# Changes to an antibody Fv against a RelE/ParE family toxin

The target was a bacterial type II toxin-antitoxin system RelE/ParE family toxin.

Target sequence: MYKIKILSRAIDSITSIVDYIAKDNLFYANQVQDYIYKSIRLLEEYPFIGPELDKKYRSIVESKYKFKIVYRISGKTVFIVGIYREQKSWK

Starting Fv, numbered sequentially along each chain: VH: DVQLVESGGGLVQPGGSRKLSCAASGFTFSKFSMHWVRQAPEKGLEWVAYIGNYGIQIYYADTVKGRFTISRDNPKNTLFLQMTSLRSEDTAMYYCARFVNDPDKGESAMDVWGAGTTVTVSS VL: DIQLTQSPASLAVSLGQRVTISCRASESVSDGGFSFLQWYQQKPGQPPKLLIYAASNRYSGVPARFSGSGSGTDFSLNIHPVEEDDIAMYFCQQTLKIPLTFGGGTKLEIK

All structures and binding effects here, however plausible, were computed rather than measured.

## 1. Light-chain Phe36→Leu

Light-chain Phe36, in CDR-L1, rested against target Phe27. The likely effect of Phe36→Leu was that binding became neither stronger nor weaker. Leucine still met Phe27, suggesting that a nonpolar side chain could serve here without an aromatic ring. The starting Fv remained the working design.

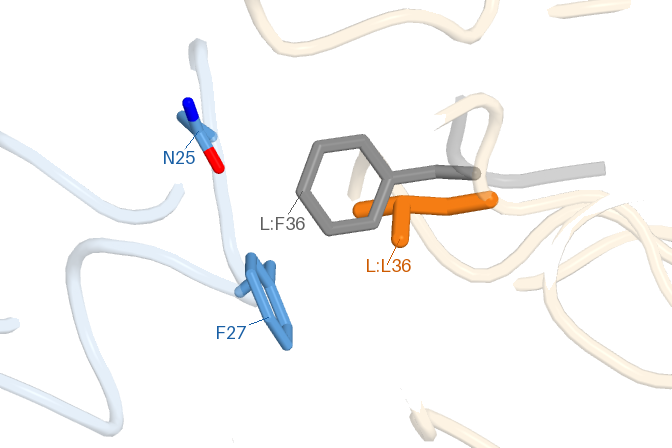
Light-chain Phe36→Leu, with the old side chain in gray, the new one in orange, and target Asn25 and Phe27 in blue. The close-ups each come from a single predicted structure, whose polar contacts are dashed; the text follows the consensus of the predictions, so the two can differ.

## 2. Heavy-chain Tyr54→Val and light-chain Leu96→Tyr

Heavy-chain Tyr54, in CDR-H2, lay against target Tyr37. Light-chain Leu96, in CDR-L3, contacted target Asn25 and shared a backbone-to-backbone hydrogen bond with target Leu26. As for this pair, the binder was predicted to end up binding far worse. No reliable complex emerged, and both changes were dropped. Valine may have been too short to reach Tyr37, or tyrosine may have crowded the backbone pairing.

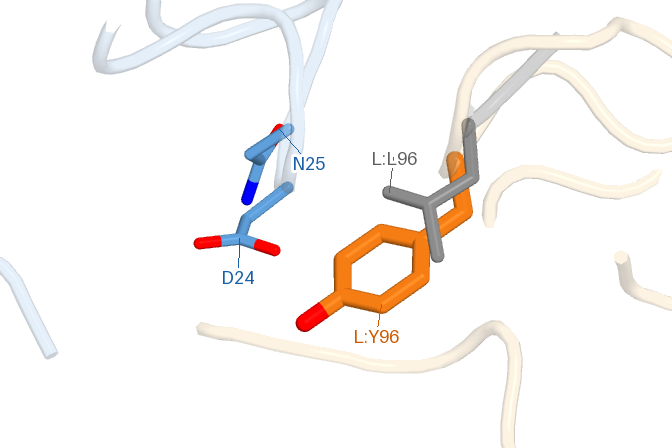
Light-chain Leu96→Tyr beside target Asp24 and Asn25.

## 3. Heavy-chain Phe99→Lys

Heavy-chain Phe99, in CDR-H3, only grazed target Asn30. With lysine engineered in, the target was expected to find the Fv a looser partner. The bound arrangement became uncertain, which so faint a contact did not explain. The ring may have supported nonpolar packing at the base of the loop, where burying a charge would be costly. Phe99 stayed.

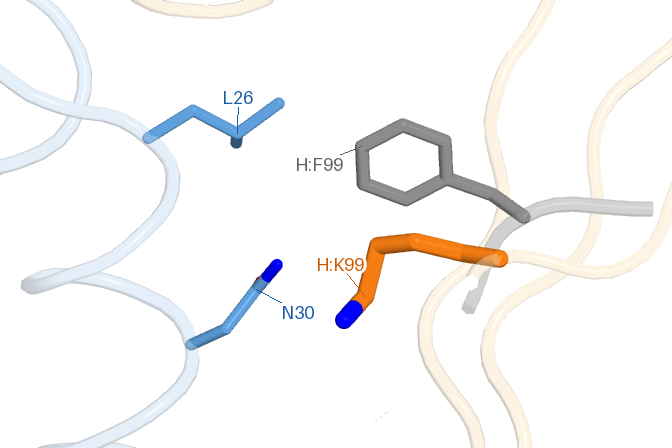
Heavy-chain Phe99→Lys with target Leu26 and Asn30.

## 4. Light-chain Gly32→Tyr and Leu96→Asp

Light-chain Gly32, in CDR-L1, brushed target Tyr28, while light-chain Leu96 met target Asn25 and the Leu26 backbone. The double substitution sharply reduced predicted affinity and was discarded. The Fv could no longer be placed with confidence. Aspartate would have brought a negative charge near target Asp24, and replacing glycine could have strained CDR-L1, but neither effect was isolated.

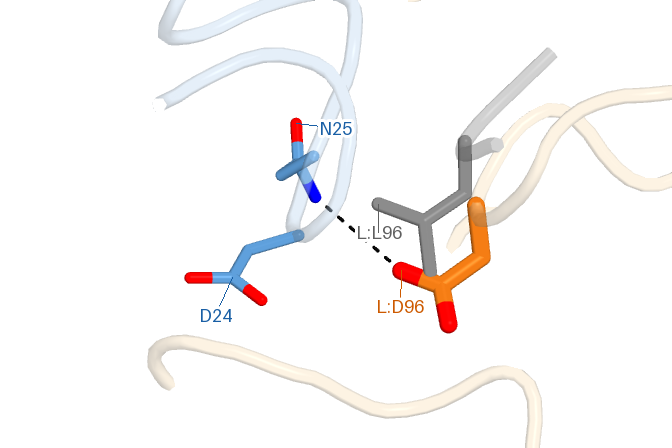
Light-chain Leu96→Asp near target Asp24 and Asn25.

## 5. Heavy-chain Tyr50→Asn and light-chain Phe36→Tyr

Heavy-chain Tyr50, in CDR-H2, was hydrogen-bonded to target Asn30, and light-chain Phe36 leaned on target Phe27. With both changes, the binder was predicted to hold the target much as before.

Asn50 made no consistent target contact, while Tyr36 stayed against Phe27. Elsewhere, heavy-chain Asn101 gained hydrogen bonds to the Phe27 backbone and, through its own backbone, to target Gln31, and heavy-chain Pro103 settled against Phe27. Either these contacts offset the lost bond, or that bond contributed little. Neither change was kept.

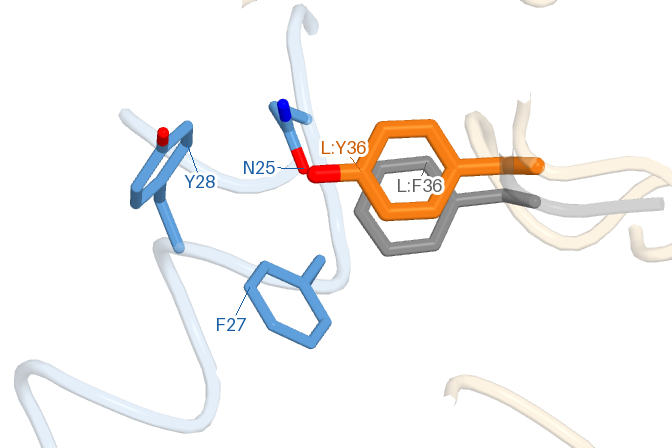
Light-chain Phe36→Tyr with target Asn25, Phe27 and Tyr28.

## 6. Heavy-chain Asp102→Glu

Heavy-chain Asp102, in CDR-H3, had only a glancing contact with target Phe27. For modelled binding, Asp102→Glu was very harmful, leaving no dependable bound structure. The change preserved the charge and added just a methylene group, so the target contacts offered no explanation. Aspartate often stabilizes turns by bonding to nearby backbone, and its shorter reach may have shaped this loop. It was retained.

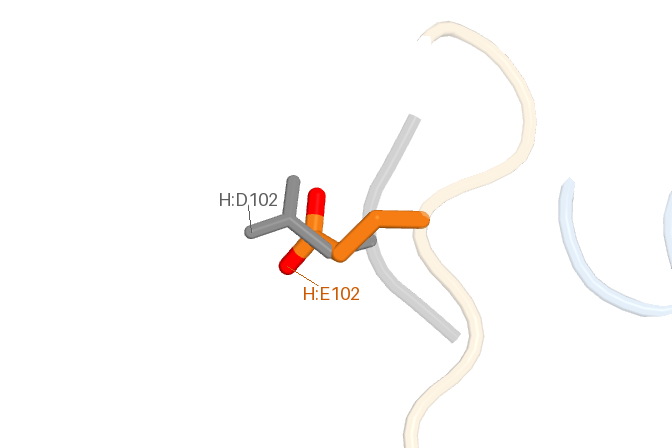
Heavy-chain Asp102→Glu, with no target residue near enough to be drawn.

## 7. Heavy-chain Pro103→Arg and light-chain Asp31→Ile

Heavy-chain Pro103, in CDR-H3, sat against target Gln31, and light-chain Asp31, in CDR-L1, was hydrogen-bonded to target Asn25. The computed effect of the pair was that binding became much weaker. The complex was poorly defined, and the candidate was set aside. Losing proline may have loosened CDR-H3, and an isoleucine side chain cannot form a hydrogen bond, but their shares of the loss were unknown.

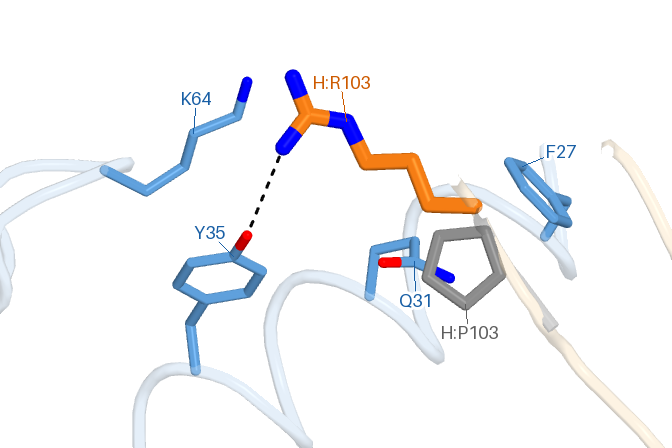
Heavy-chain Pro103→Arg with target Phe27, Gln31, Tyr35 and Lys64.

## 8. Heavy-chain Tyr59→Ser and light-chain Asp31→Phe

Heavy-chain Tyr59, in CDR-H2, both pressed against target Asp19 and hydrogen-bonded to it, while light-chain Asp31 bonded to target Asn25. As for these changes, the binder ended up binding far worse in the prediction. No trustworthy contacts could be assigned. Serine kept a hydroxyl but probably lacked the reach for Asp19, and phenylalanine offered Asn25 no polar partner. Either could have mattered, and neither was adopted.

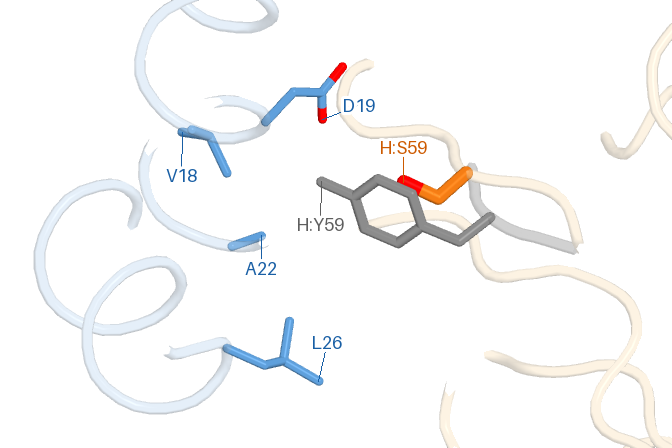
Heavy-chain Tyr59→Ser with target Val18, Asp19, Ala22 and Leu26.

## 9. Heavy-chain Tyr50→Trp and light-chain Phe36→Met

Heavy-chain Tyr50 bonded to target Asn30, and light-chain Phe36 contacted target Phe27. With tryptophan and methionine built in, the target was predicted to find the Fv a far looser partner. The candidate had no convincing bound position and was dropped. Since candidate 1 had tolerated leucine at position 36 and candidate 5 a smaller residue at 50, crowding by tryptophan seemed the likelier cause, although it was not tested alone.

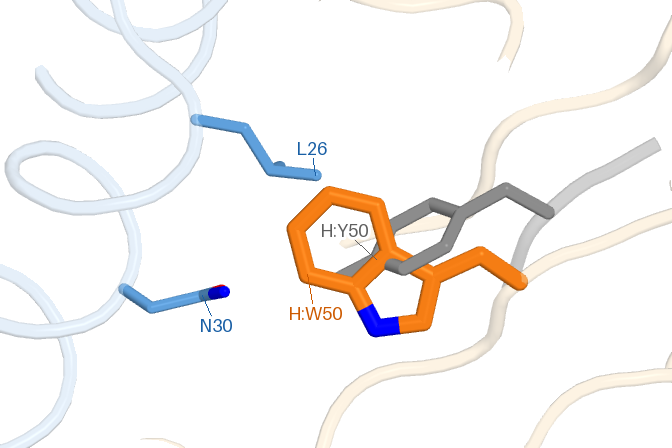
Heavy-chain Tyr50→Trp beside target Leu26 and Asn30.

## 10. Light-chain Leu100→Arg

Light-chain Leu100, in CDR-L3, lightly touched target Leu26. The Leu100→Arg substitution greatly reduced computed affinity, and the docking became unreliable. This position usually lies near the junction of the two variable domains, so a long, charged side chain may have disturbed their packing while also suiting nonpolar Leu26 poorly. The working design kept leucine.

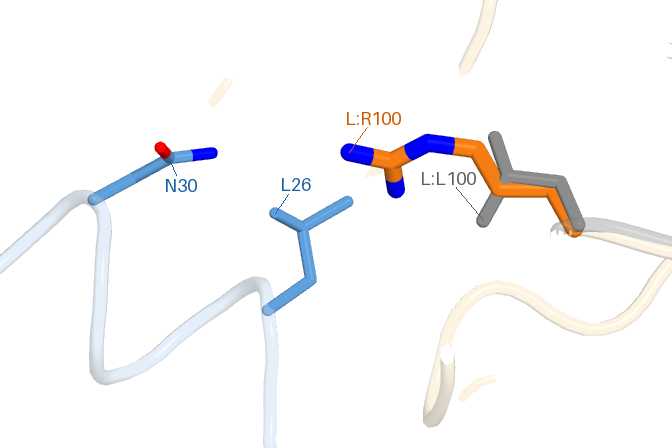
Light-chain Leu100→Arg, laid onto the earlier design's pose, with target Leu26 and Asn30.

## 11. Heavy-chain Tyr59→Leu

Heavy-chain Tyr59, the packing and hydrogen-bonding partner of target Asp19, was now changed alone. With leucine there, the binder was expected to bind far less avidly. No well-defined complex remained, and Tyr59 was kept. Leucine offered bulk without a hydroxyl, whereas serine in candidate 8 had offered a hydroxyl without reach. Both results fitted a need for a ring that carried its donor out to the Asp19 carboxylate.

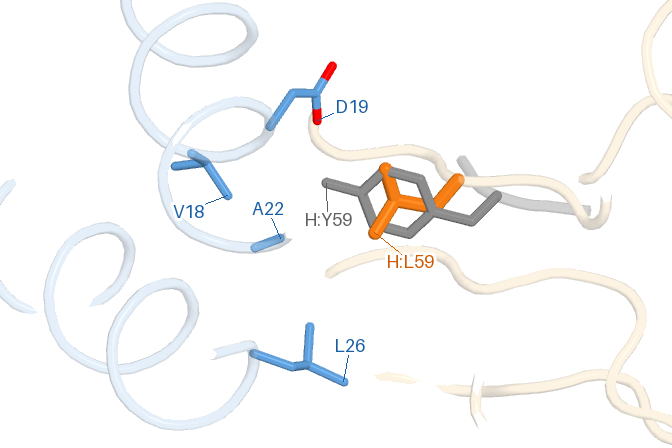
Heavy-chain Tyr59→Leu with target Val18, Asp19, Ala22 and Leu26.

## 12. Heavy-chain Tyr54→Arg

Heavy-chain Tyr54 lay against the helical target residue Tyr37. The predicted effect of Tyr54→Arg was that binding became stronger. Arginine contacted the same residue, so no new partner explained the gain. Its flat, positive guanidinium group may have formed a cation–π interaction with the ring, something valine in candidate 2 could not have done. This candidate became the working design.

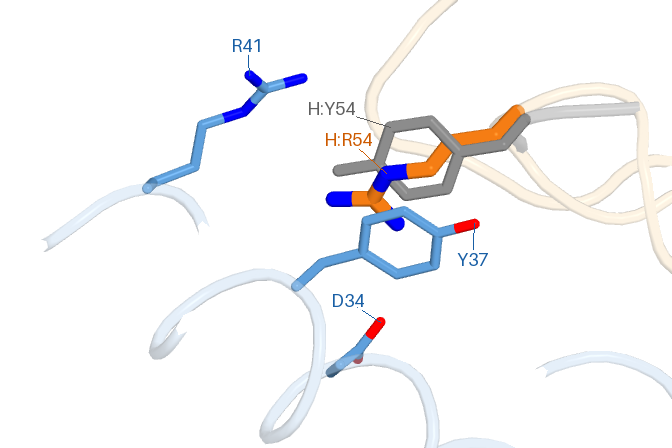
Heavy-chain Tyr54→Arg with target Asp34, Tyr37 and Arg41.

## 13. Heavy-chain Ile56→Asn

In the new working design, heavy-chain Ile56 of CDR-H2 rested on target Ile11 and Thr15. As for Ile56→Asn, the binder ended up with better modelled binding.

Asn56 only skimmed target Ile11, Thr15 and Tyr37, and heavy-chain Gln57 lost its hydrogen bond to target Gln33. The contacts therefore did not account for the improvement. A polar residue may have better suited a partly exposed position or the turn of the loop. Asn56 was carried forward with Arg54.

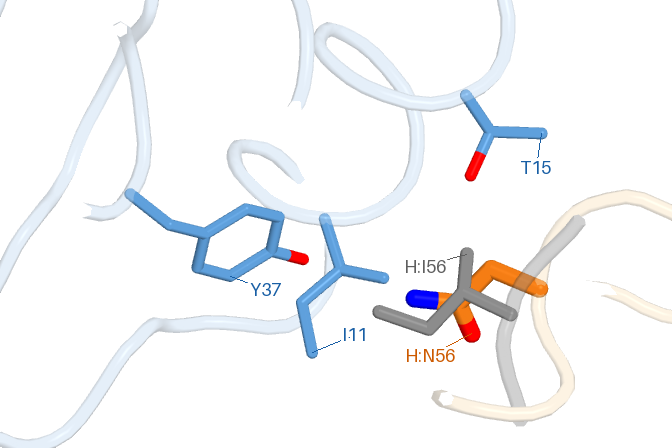
Heavy-chain Ile56→Asn near target Ile11, Thr15 and Tyr37.

## 14. Heavy-chain Asn101→His and light-chain Leu100→Trp

Heavy-chain Asn101, in CDR-H3, nestled against target Phe27 and Asn30, and light-chain Leu100 just reached target Leu26. With both changes introduced, the target was expected to find the Fv a much looser partner. Its placement was uncertain, and the pair was rejected. Tryptophan may have overfilled position 100, as arginine might have in candidate 10, though a contribution from histidine could not be excluded.

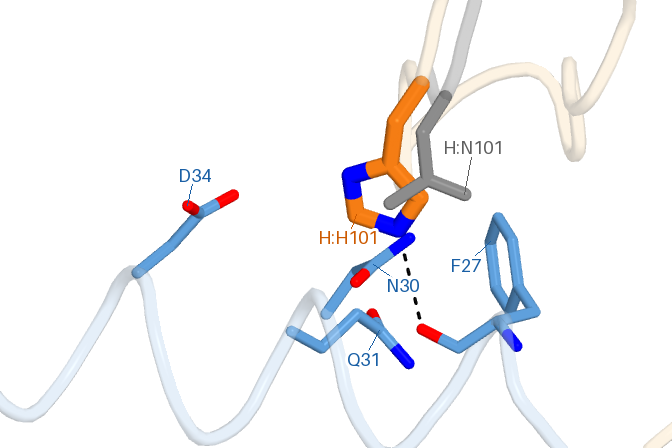
Heavy-chain Asn101→His with target Phe27, Asn30, Gln31 and Asp34.

## 15. Heavy-chain Asn101→Tyr and Ser108→Leu

Within CDR-H3, heavy-chain Asn101 contacted target Phe27 and Asn30, while heavy-chain Ser108 scarcely met Phe27. The paired substitution enhanced predicted affinity.

Tyr101 kept both of asparagine's partners, extended to target Gln31 and hydrogen-bonded to its backbone. Leu108 fitted against target Leu26 and Phe27. Meanwhile, heavy-chain Tyr50 lost its bond to Asn30, and heavy-chain Pro103 its packing against Gln31. Fuller burial of the nonpolar patch and the new bond plausibly outweighed these losses, although neither change could be credited alone. Both entered the working design.

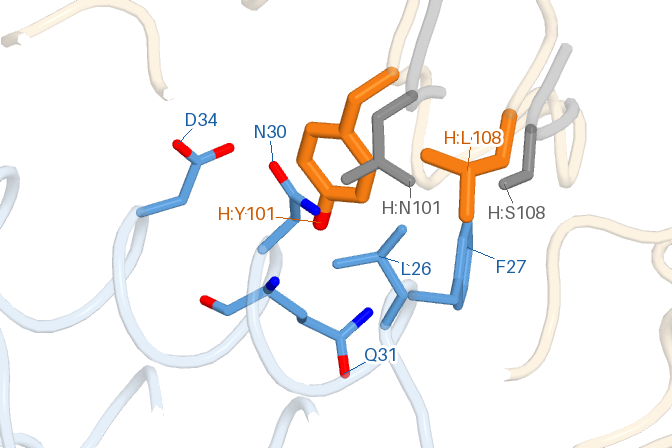
Heavy-chain Asn101→Tyr and Ser108→Leu with target Leu26, Phe27, Asn30, Gln31 and Asp34.

## 16. Light-chain Gly32→Tyr and Phe36→Gln

Light-chain Gly32 now had no persistent target contact, while light-chain Phe36 still lay against target Phe27. With these changes, the binder was predicted to bind less avidly. Tyr32 merely brushed target Asn25, and Gln36 stayed against Phe27. A polar amide may have matched that ring less well than phenylalanine, leucine or tyrosine had. Alternatively, the loop needed glycine, which candidate 4 had also removed. The working design was unchanged.

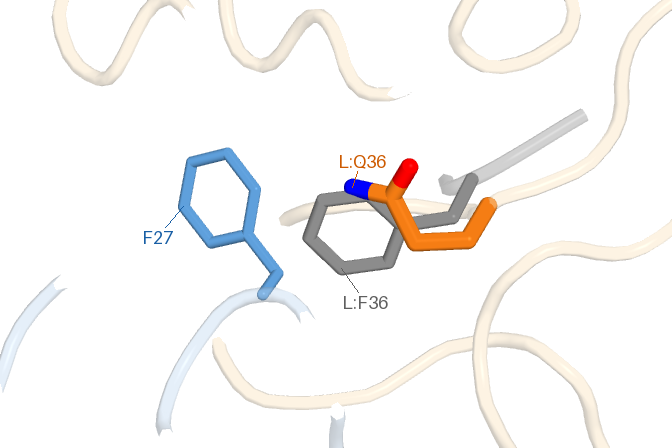
Light-chain Phe36→Gln beside target Phe27.

## 17. Light-chain Asp31→Asn

Light-chain Asp31 was hydrogen-bonded to Asn25, in a loop of the target. For computed binding, Asp31→Asn was essentially inconsequential. The neutral amide preserved the bond, suggesting that the negative charge was dispensable. Aspartate remained in the working design.

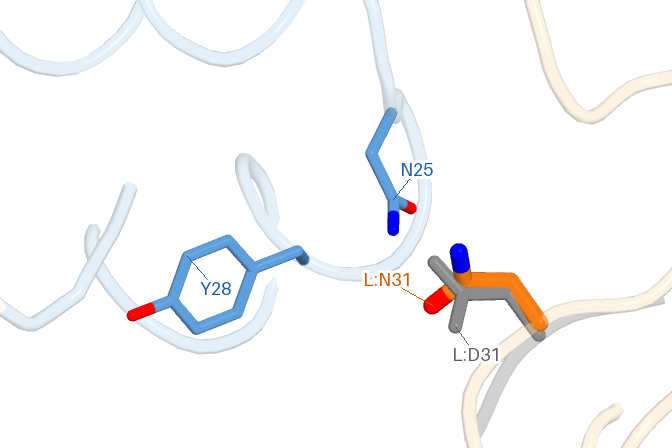
Light-chain Asp31→Asn with target Asn25 and Tyr28.

## 18. Light-chain Asp31→Trp

Light-chain Asp31, the polar partner of target Asn25, was exchanged for a large aromatic residue. The expected effect of Asp31→Trp was that binding stayed about as strong. Tryptophan gave up the hydrogen bond but spread across target Asn25, Phe27 and Tyr28, apparently an even trade. This tolerance hinted that the heavy-chain changes had mattered more in candidates 7 and 8, although those used other residues here and an earlier design. The change was not kept.

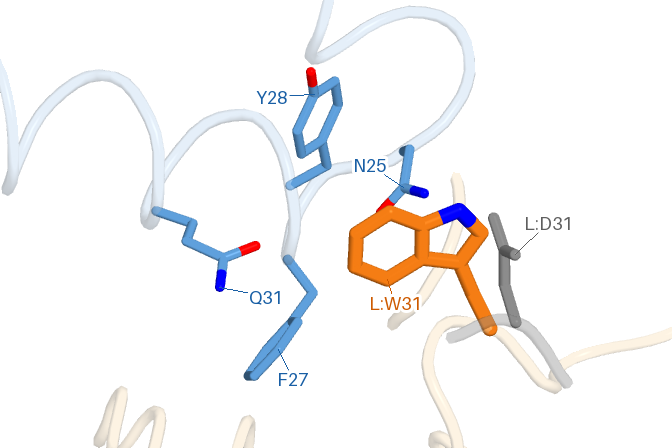
Light-chain Asp31→Trp with target Asn25, Phe27, Tyr28 and Gln31.

## The resulting design and the target's preferences

Candidate 15 was the best design overall, with far better predicted binding than the start and a confidently modelled interface. It carried heavy-chain Tyr54→Arg, Ile56→Asn, Asn101→Tyr and Ser108→Leu.

Final sequence: VH: DVQLVESGGGLVQPGGSRKLSCAASGFTFSKFSMHWVRQAPEKGLEWVAYIGNRGNQIYYADTVKGRFTISRDNPKNTLFLQMTSLRSEDTAMYYCARFVYDPDKGELAMDVWGAGTTVTVSS VL: DIQLTQSPASLAVSLGQRVTISCRASESVSDGGFSFLQWYQQKPGQPPKLLIYAASNRYSGVPARFSGSGSGTDFSLNIHPVEEDDIAMYFCQQTLKIPLTFGGGTKLEIK

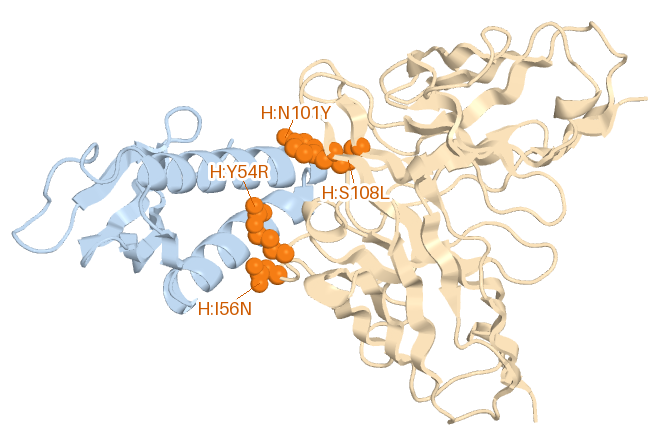
The whole final complex, with the target in pale blue, the binder in pale orange and the side chains that differ from the start as orange spheres.

The predictions favored nonpolar and aromatic side chains around target Leu26 and Phe27. Heavy-chain Phe99 and Leu108 covered Leu26, while heavy-chain Tyr101 and Leu108 joined light-chain Phe34 and Phe36 around Phe27. Alongside, light-chain Leu96 met target Asn25 and paired with the Leu26 backbone, and light-chain Lys97 lay against target Asp24.

Along the target's helices, they favored heavy-chain side chains with reach and a polar tip: Tyr59 bonding to Asp19, Tyr101 to the Gln31 backbone, and Gln57 to Gln33, a bond that had returned in the final model. Heavy-chain Arg54 was preferred against target Tyr37 despite the like charge of target Arg41 nearby, and asparagine was preferred at heavy-chain 56 despite little contact. The light chain allowed some latitude, with Asp, Asn or Trp at 31 and Phe, Leu or, in a paired change, Tyr at 36.

The predictions disfavored positive charges at heavy-chain 99 and light-chain 100, loss of heavy-chain Tyr59, and lengthening of heavy-chain Asp102. Paired changes gave less certain warnings against tryptophan at heavy-chain 50 or light-chain 100, and against replacing heavy-chain Pro103 or light-chain Gly32 and Leu96. Overall, they favored covering the nonpolar patch more fully while preserving the residues that appeared to support the binding loops, even those that hardly reached the target.